# A nanobody against a lysine-rich face of a plant ribosomal protein

One helical lysine stands out in this site on a green-plant ribosomal protein: the starting nanobody meets it with both a hydrophobic side chain and an opposing charge.

Target sequence: MKVCMLGDAQHVEEAEKMGLDYMDVEALKKMNKNKKLVKKLAKKYHAFLASETIIKKIPRLLGPGLNKAGKFPTLVTHQEFLESKVNETKSTVKFQLKKVLCMGVAVGNLSMCRGP

Starting nanobody: DVQLVESGGGSVQAGGSLRLSCAASGKSSFLNVMGWFRQAPGKEREGVAAGNINDGRTYYADSVKGRFTVSLDNAENTVYLQMNSLKPEDTALYYCAAGIADDDDWLEPENYLYWGQGTQVTVSS

Predicted starting complex, target first:
Amino acid sequence: MKVCMLGDAQHVEEAEKMGLDYMDVEALKKMNKNKKLVKKLAKKYHAFLASETIIKKIPRLLGPGLNKAGKFPTLVTHQEFLESKVNETKSTVKFQLKKVLCMGVAVGNLSMCRGP
Amino acid sequence: DVQLVESGGGSVQAGGSLRLSCAASGKSSFLNVMGWFRQAPGKEREGVAAGNINDGRTYYADSVKGRFTVSLDNAENTVYLQMNSLKPEDTALYYCAAGIADDDDWLEPENYLYWGQGTQVTVSS
């Protein structure tokens, strides 16, 4: 389960301390709305988080690619603990993947949807 | 931010060897590939070799397979290109690059976010 933090300076520092992958503002600017790179970034990570100060800039910095992939970043405020938000996000993505597998199995094989 | 600095270029006779180095500085946790490109006068930049930072897999252009070896030094944040059995057609400006790519598109320059300034390799006959 891979999550990437699109962070301002405070959240970048927090991400470094916990070993979380991140992109600072300079990396986001270098993406320069490159559709191919944004698509590759979207494939690399299951979910994205973004600082409150950054999230409204995402369309300008990265273009529509994350939204098109269904992975538009989740807001992280500076009053939240980054590690808690990351764990919550990983749990949500894991649940959604399990739900999709169960829906596919229900069409083809009912015995695979047995719960947690 | 990531910065890439190449070194090791120079002049050599055909059949000789050179080792290029590329030192990376700054944070690069979202990048998964470091590679080498080259550009000769009047030609387009072309991929030469690359290595996956995460799993160590390596990729090579057909024109250099068996002669060039990419290696990664995680402790020094450095990628190397060992160039053996050099030919005059290897003469080019060699660039280090870092980006997001895999085995079917590692040679495409648009997949690379960060570029060094290049180091000249000249192979005389």

That lysine is target K40, with each chain numbered sequentially rather than by an antibody scheme. The binder's CDR3 loop covers it and nearby target K30, M31, K36 and L37, while CDR1 lies along target D21, Y22 and M23. All structures and binding outcomes here come from computational prediction, not measurement. Each step edits the reference, meaning the best design so far.

## Step 1: D102L

Binder D102, in CDR3, only grazes target K40. The D102L variant's predicted affinity rises above the reference, and the edit is kept. Leucine rests against target K40, K43 and K44, probably exploiting the hydrocarbon stems beneath their charged tips.

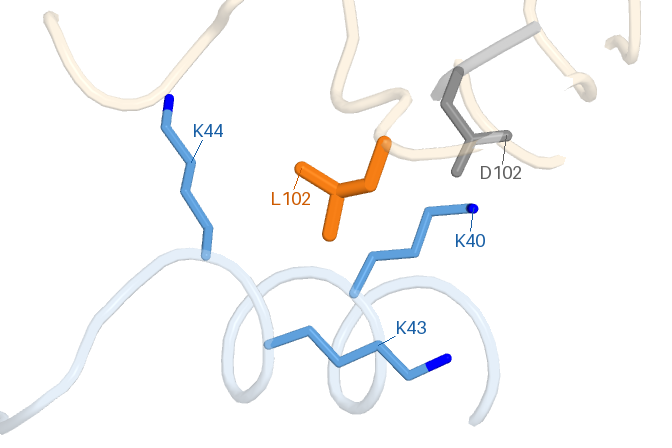
D102L, with the old side chain in gray, the new one in orange and target K40, K43 and K44 in blue. Here and below, any dashes link polar atoms that lie close in one sampled model; a bond that most other predictions lack is treated as absent in the text.

## Step 2: S29P/F30W/N111S

In CDR1, S29 touches target D21 and hydrogen-bonds to the Y22 backbone, while F30 lies against target M23, A27 and Y45. In CDR3, N111 touches target K40. With S29P/F30W/N111S in place, modelled binding rises, and all three edits carry forward.

Proline sits against target D21 and Y22, tryptophan extends its reach to target M31 and L41, and serine hydrogen-bonds to target K40. The larger ring may fill the hydrophobic patch better, but its contribution is not isolated.

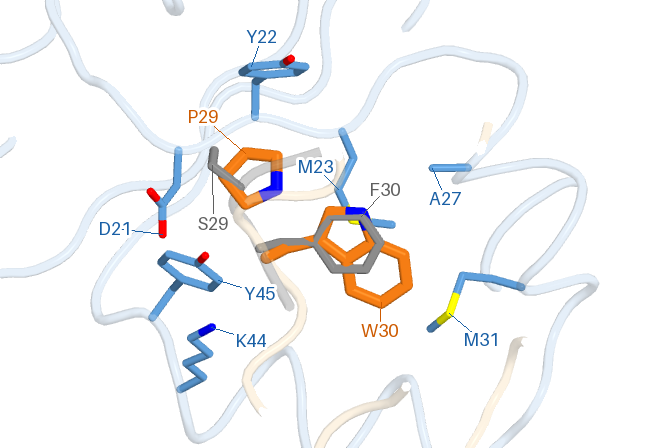
F30W and S29P beside target D21, Y22, M23, A27, M31 and Y45.

## Step 3: P29M/W30R/Y114D

Binder P29 meets target D21 and Y22, binder W30 covers the hydrophobic patch, and CDR3's Y114 leans on target K30. Variant P29M/W30R/Y114D is predicted to be strongly affinity-lowering and is dropped.

The binder shifts: arginine pairs with target D21, methionine takes over target M23 and A27, and aspartate pairs with target K30. The new salt bridges apparently cannot make up for the disrupted packing.

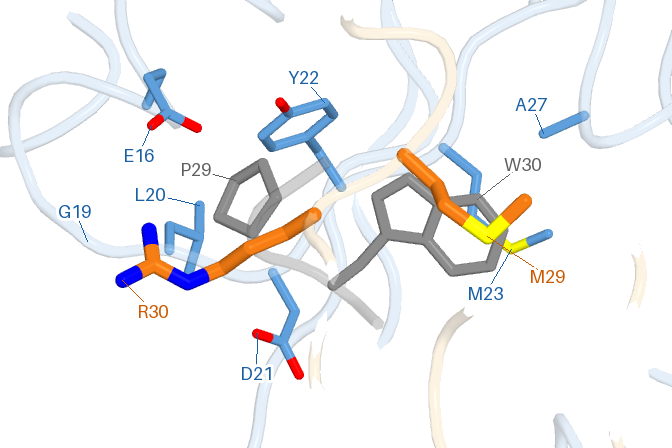
W30R and P29M near target D21, Y22, M23 and A27, with the old binder laid onto the new pose.

## Step 4: I100V

CDR3's I100 contacts target K40 and L41, and its backbone hydrogen-bonds to that lysine. As I read the prediction, I100V is a loss for binding, so isoleucine stays. Valine keeps the hydrogen bond but, one carbon smaller, misses target L41, which suggests that reach matters here.

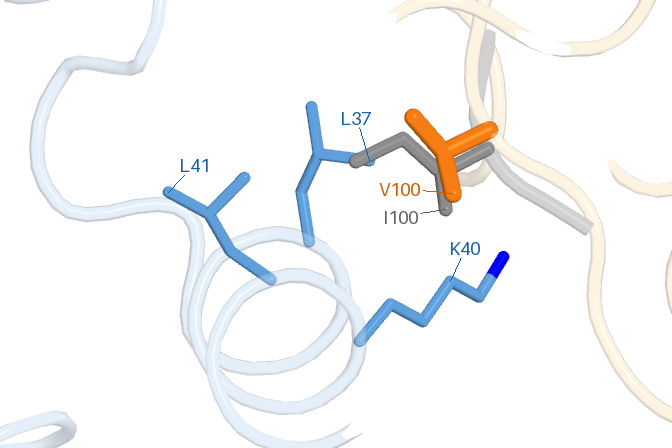
I100V beside target L37, K40 and L41.

## Step 5: L113V

CDR3's L113 nestles among target K30, M31 and L37. The L113V variant's computed affinity stays about level with the reference, which is retained. Valine gives up target M31, a contact that seems dispensable in this setting.

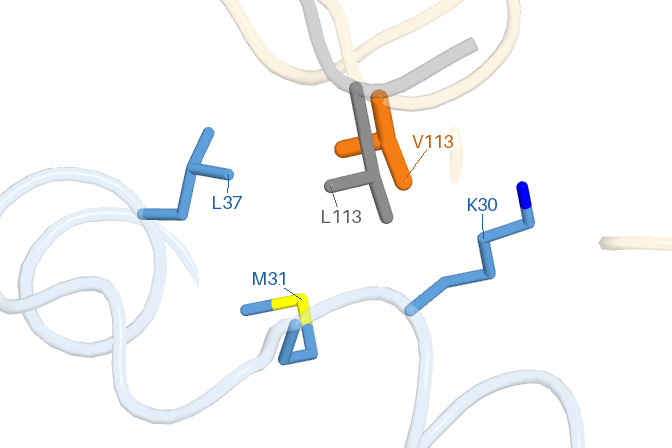
L113V beside target K30, M31 and L37.

## Step 6: P29L/L102G/L113F

Binder P29 touches target D21 and Y22, binder L102 target K40 and K43, and binder L113 the surface around target M31. With P29L/L102G/L113F in place, predicted binding falls sharply, and the reference stands.

No reliable arrangement of the complex emerges, so contacts cannot explain the result. Losing proline and adding glycine could loosen both loops, and phenylalanine may be too bulky.

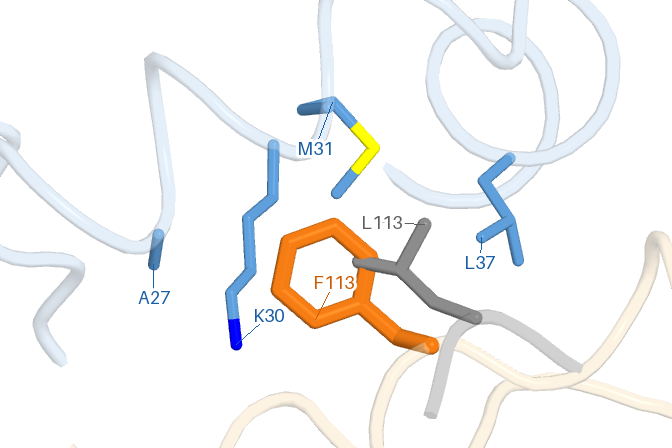
L113F with target A27, K30, M31 and L37.

## Step 7: W30M/L102E/E110D

Binder W30 spans target M23, A27, M31, L41 and Y45. In CDR3, L102 meets target K40 and K43, and E110 meets target K36. Variant W30M/L102E/E110D is computed to be strongly affinity-lowering and is set aside.

Of the hydrophobic patch, methionine retains only target M23. Glutamate forms a salt bridge with target K43, and binder D110 makes a backbone hydrogen bond with target N34. Uncovering the patch is a plausible cause, though the edits cannot be separated.

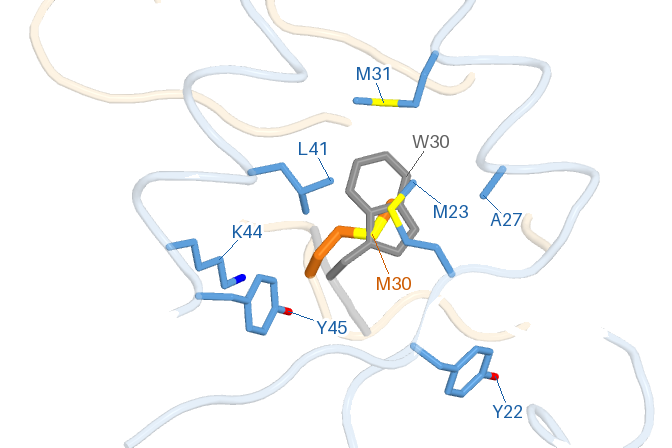
W30M among target M23, A27, M31, L41 and Y45.

## Step 8: K27Y/D105Y/Y112I

CDR1's K27 forms a salt bridge with target E16, and CDR3's D105 forms one with target K40. Binder Y112 just brushes target L37. To my eye, K27Y/D105Y/Y112I is a large predicted loss for binding, and it is not kept.

The binder's placement becomes too uncertain to assign contacts. Neutral tyrosines cannot preserve either salt bridge, which may account for the drop.

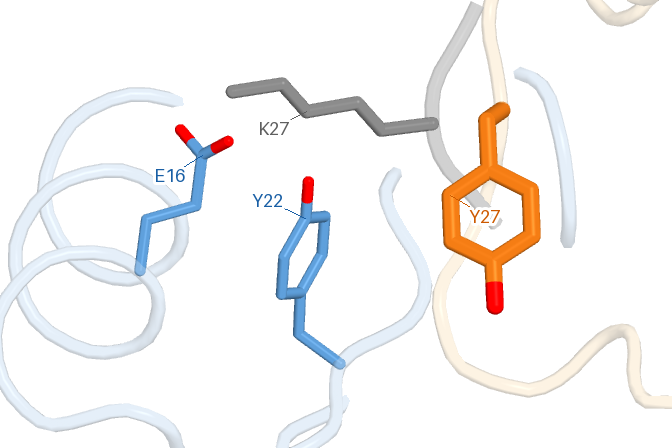
K27Y near target E16 and Y22, with the variant laid onto the earlier design's pose.

## Step 9: L113I

Binder L113 still lies against target K30, M31 and L37. The L113I variant's expected affinity sinks below the reference, so leucine remains. Isoleucine loses target M31, but so does valine at no evident cost. The contacts therefore do not explain the difference.

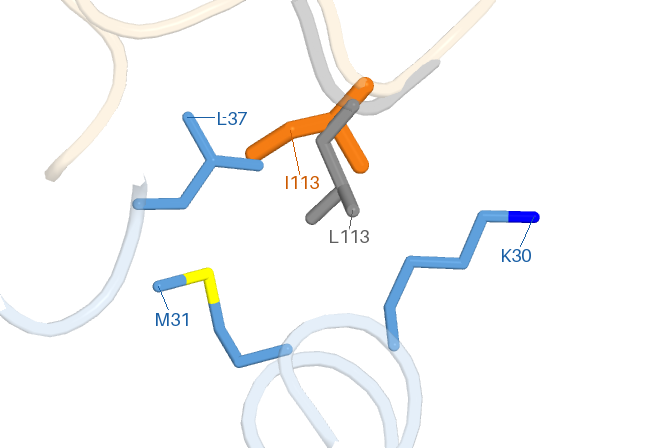
L113I beside target K30, M31 and L37.

## Step 10: W30Q/L31E/I100E

Binder W30 and I100 both reach target L41 in the hydrophobic patch, while CDR1's L31 skims target K44. With W30Q/L31E/I100E in place, computed binding falls steeply, and the edits are discarded.

The model finds no convincing way to seat this variant. Polar groups are costly to strip of water, so they probably suit this patch poorly despite the surrounding lysines.

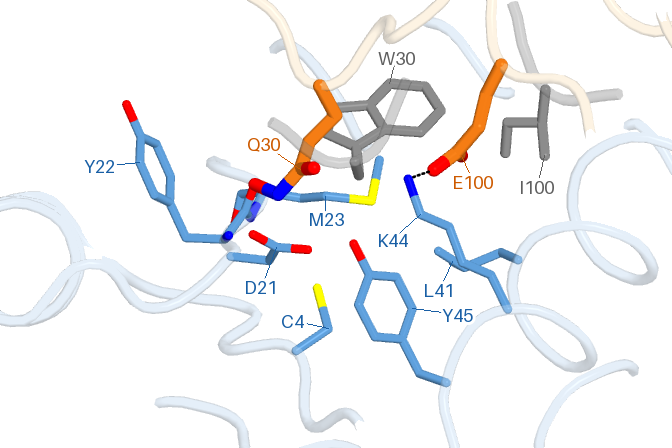
W30Q and I100E with target M23, L41, K44 and Y45.

## Step 11: N32Q/L102Y/Y114V

CDR1's N32 lightly touches target K44, binder L102 rests on target K40 and K43, and binder Y114 on target K30. Variant N32Q/L102Y/Y114V is modelled as severely affinity-lowering, leaving the reference unchanged. Without a dependable structure of the complex, neither a particular contact nor a single edit can be blamed.

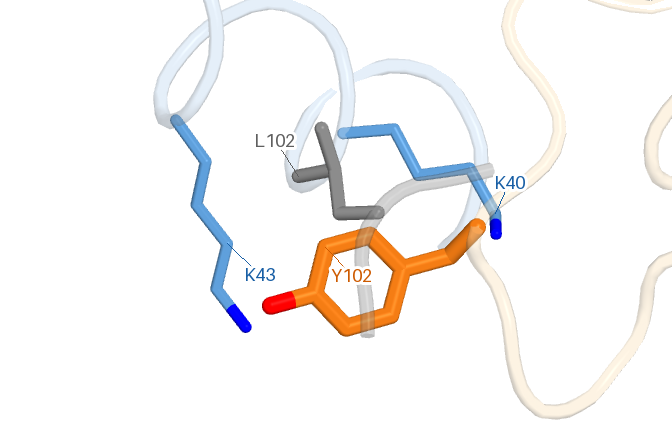
L102Y beside target K40 and K43.

## Step 12: K27R/E110M/L113I

Binder K27 pairs with target E16, binder E110 lies along target K36, and binder L113 meets target K30, M31 and L37. The way I see the prediction, K27R/E110M/L113I is a loss for binding, and it goes no further.

Arginine and methionine make only glancing contacts, and isoleucine again misses target M31. Since L113I is unfavorable alone, the cost of the other edits is unclear.

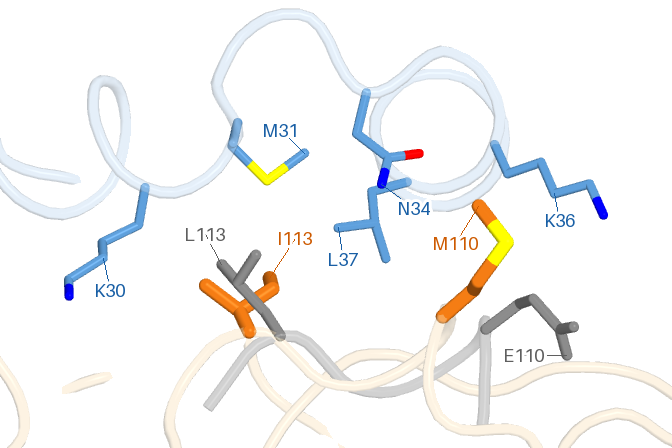
L113I and E110M with target K30, M31, N34, K36 and L37.

## Step 13: Y114F

Binder Y114 leans on target K30. The Y114F variant's predicted affinity drops below the reference, so tyrosine stays. Phenylalanine touches the same lysine, leaving the loss unexplained by contacts. The hydroxyl may help an aromatic ring sit here, without being something every side chain needs.

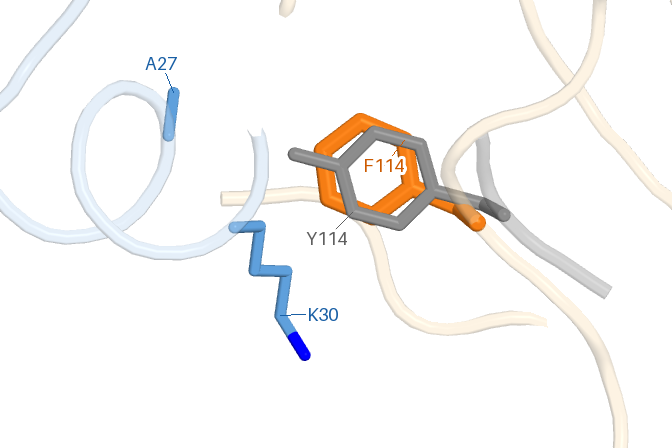
Y114F beside target A27 and K30.

## Step 14: L31V/I100L/E110D

Binder L31 hardly reaches target K44, binder I100 touches target K40 and L41, and binder E110 touches target K36. With L31V/I100L/E110D in place, modelled binding rises, and this becomes the reference.

Leucine adds target L37 and K44, aspartate forms a salt bridge with target K36, and valine has no lasting contact. Binder W30 trades target A27 and M31 for L37. Broader packing and the charge pair could both help, although neither is tested alone.

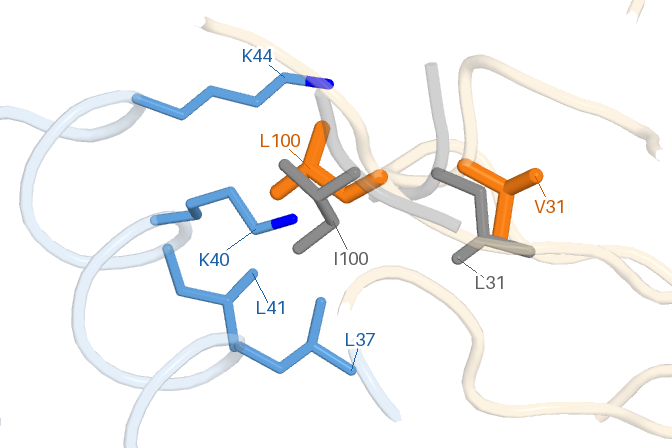
I100L and L31V with target L37, K40, L41 and K44.

## Step 15: L102D/L113V/Y114L

Binder L102 rests on target K40 and K43, binder L113 on target A27, K30, M31 and L37, and binder Y114 on target K30. Variant L102D/L113V/Y114L is predicted to be affinity-enhancing and is adopted.

Aspartate now forms a salt bridge with target K40, valine reaches target M31, and leucine maintains contact with target K30. Elsewhere, binder L100 gains target M31 and binder N32 hydrogen-bonds to target K44. Step 1 is thus reversed: the reshaped loop may position aspartate better, or the accompanying edits may outweigh its cost.

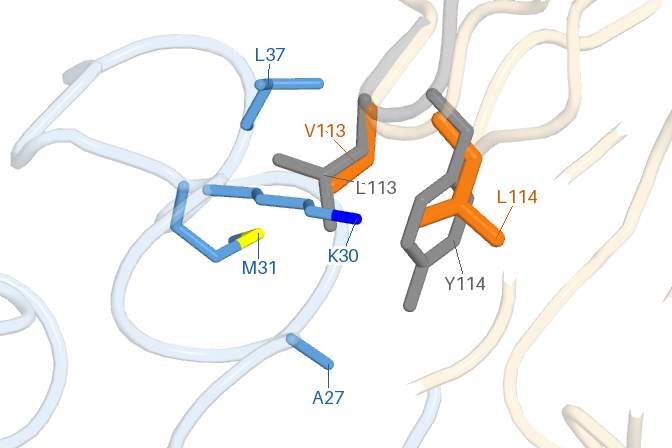
L113V and Y114L with target A27, K30, M31 and L37.

## The resulting design: S29P/F30W/L31V/I100L/E110D/N111S/L113V/Y114L

The best design overall comes from step 15: DVQLVESGGGSVQAGGSLRLSCAASGKSPWVNVMGWFRQAPGKEREGVAAGNINDGRTYYADSVKGRFTVSLDNAENTVYLQMNSLKPEDTALYYCAAGLADDDDWLEPDSYVLWGQGTQVTVSS

It is predicted to bind far better than the starting nanobody, and its interface is modelled with confidence.

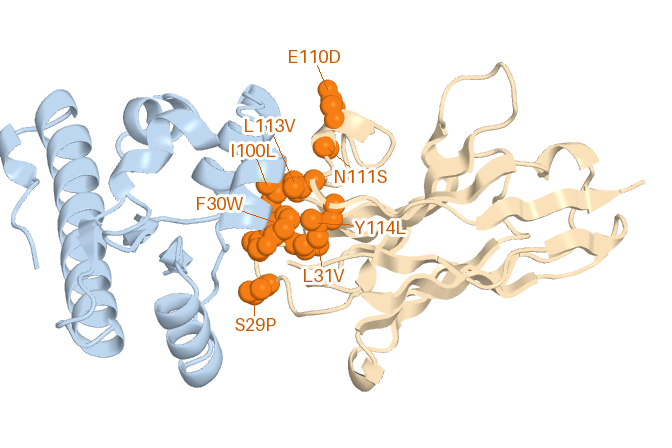
The whole final complex, with the target pale blue, the binder pale orange and side chains that differ from the start as orange spheres.

## What this target wants from a binder

The predictions favor a hydrophobic center ringed by complementary charges. In the center, they favor tryptophan at binder position 30, over target M23 and A27, with proline beside it at 29. Binder position 100 suits an aliphatic side chain long enough to reach target L41, with leucine making the widest contact. Binder V113 and L114 cover the surface around target K30, though their benefit appears only in combination.

At the rim, the favored design places acids at binder positions 102, 105, 108 and 110, facing target K36 and K40, and keeps binder K27 opposite target E16. Binder position 102 depends on its surroundings: leucine can lie along the lysine stems, or aspartate can pair with a charged tip.

The predictions argue against I100V, L113I and Y114F as single edits. On the less direct evidence of combined edits, they also disfavor replacing binder W30 with a flexible or polar residue, putting charge at binder position 100, and giving up the salt bridges of binder K27 and D105.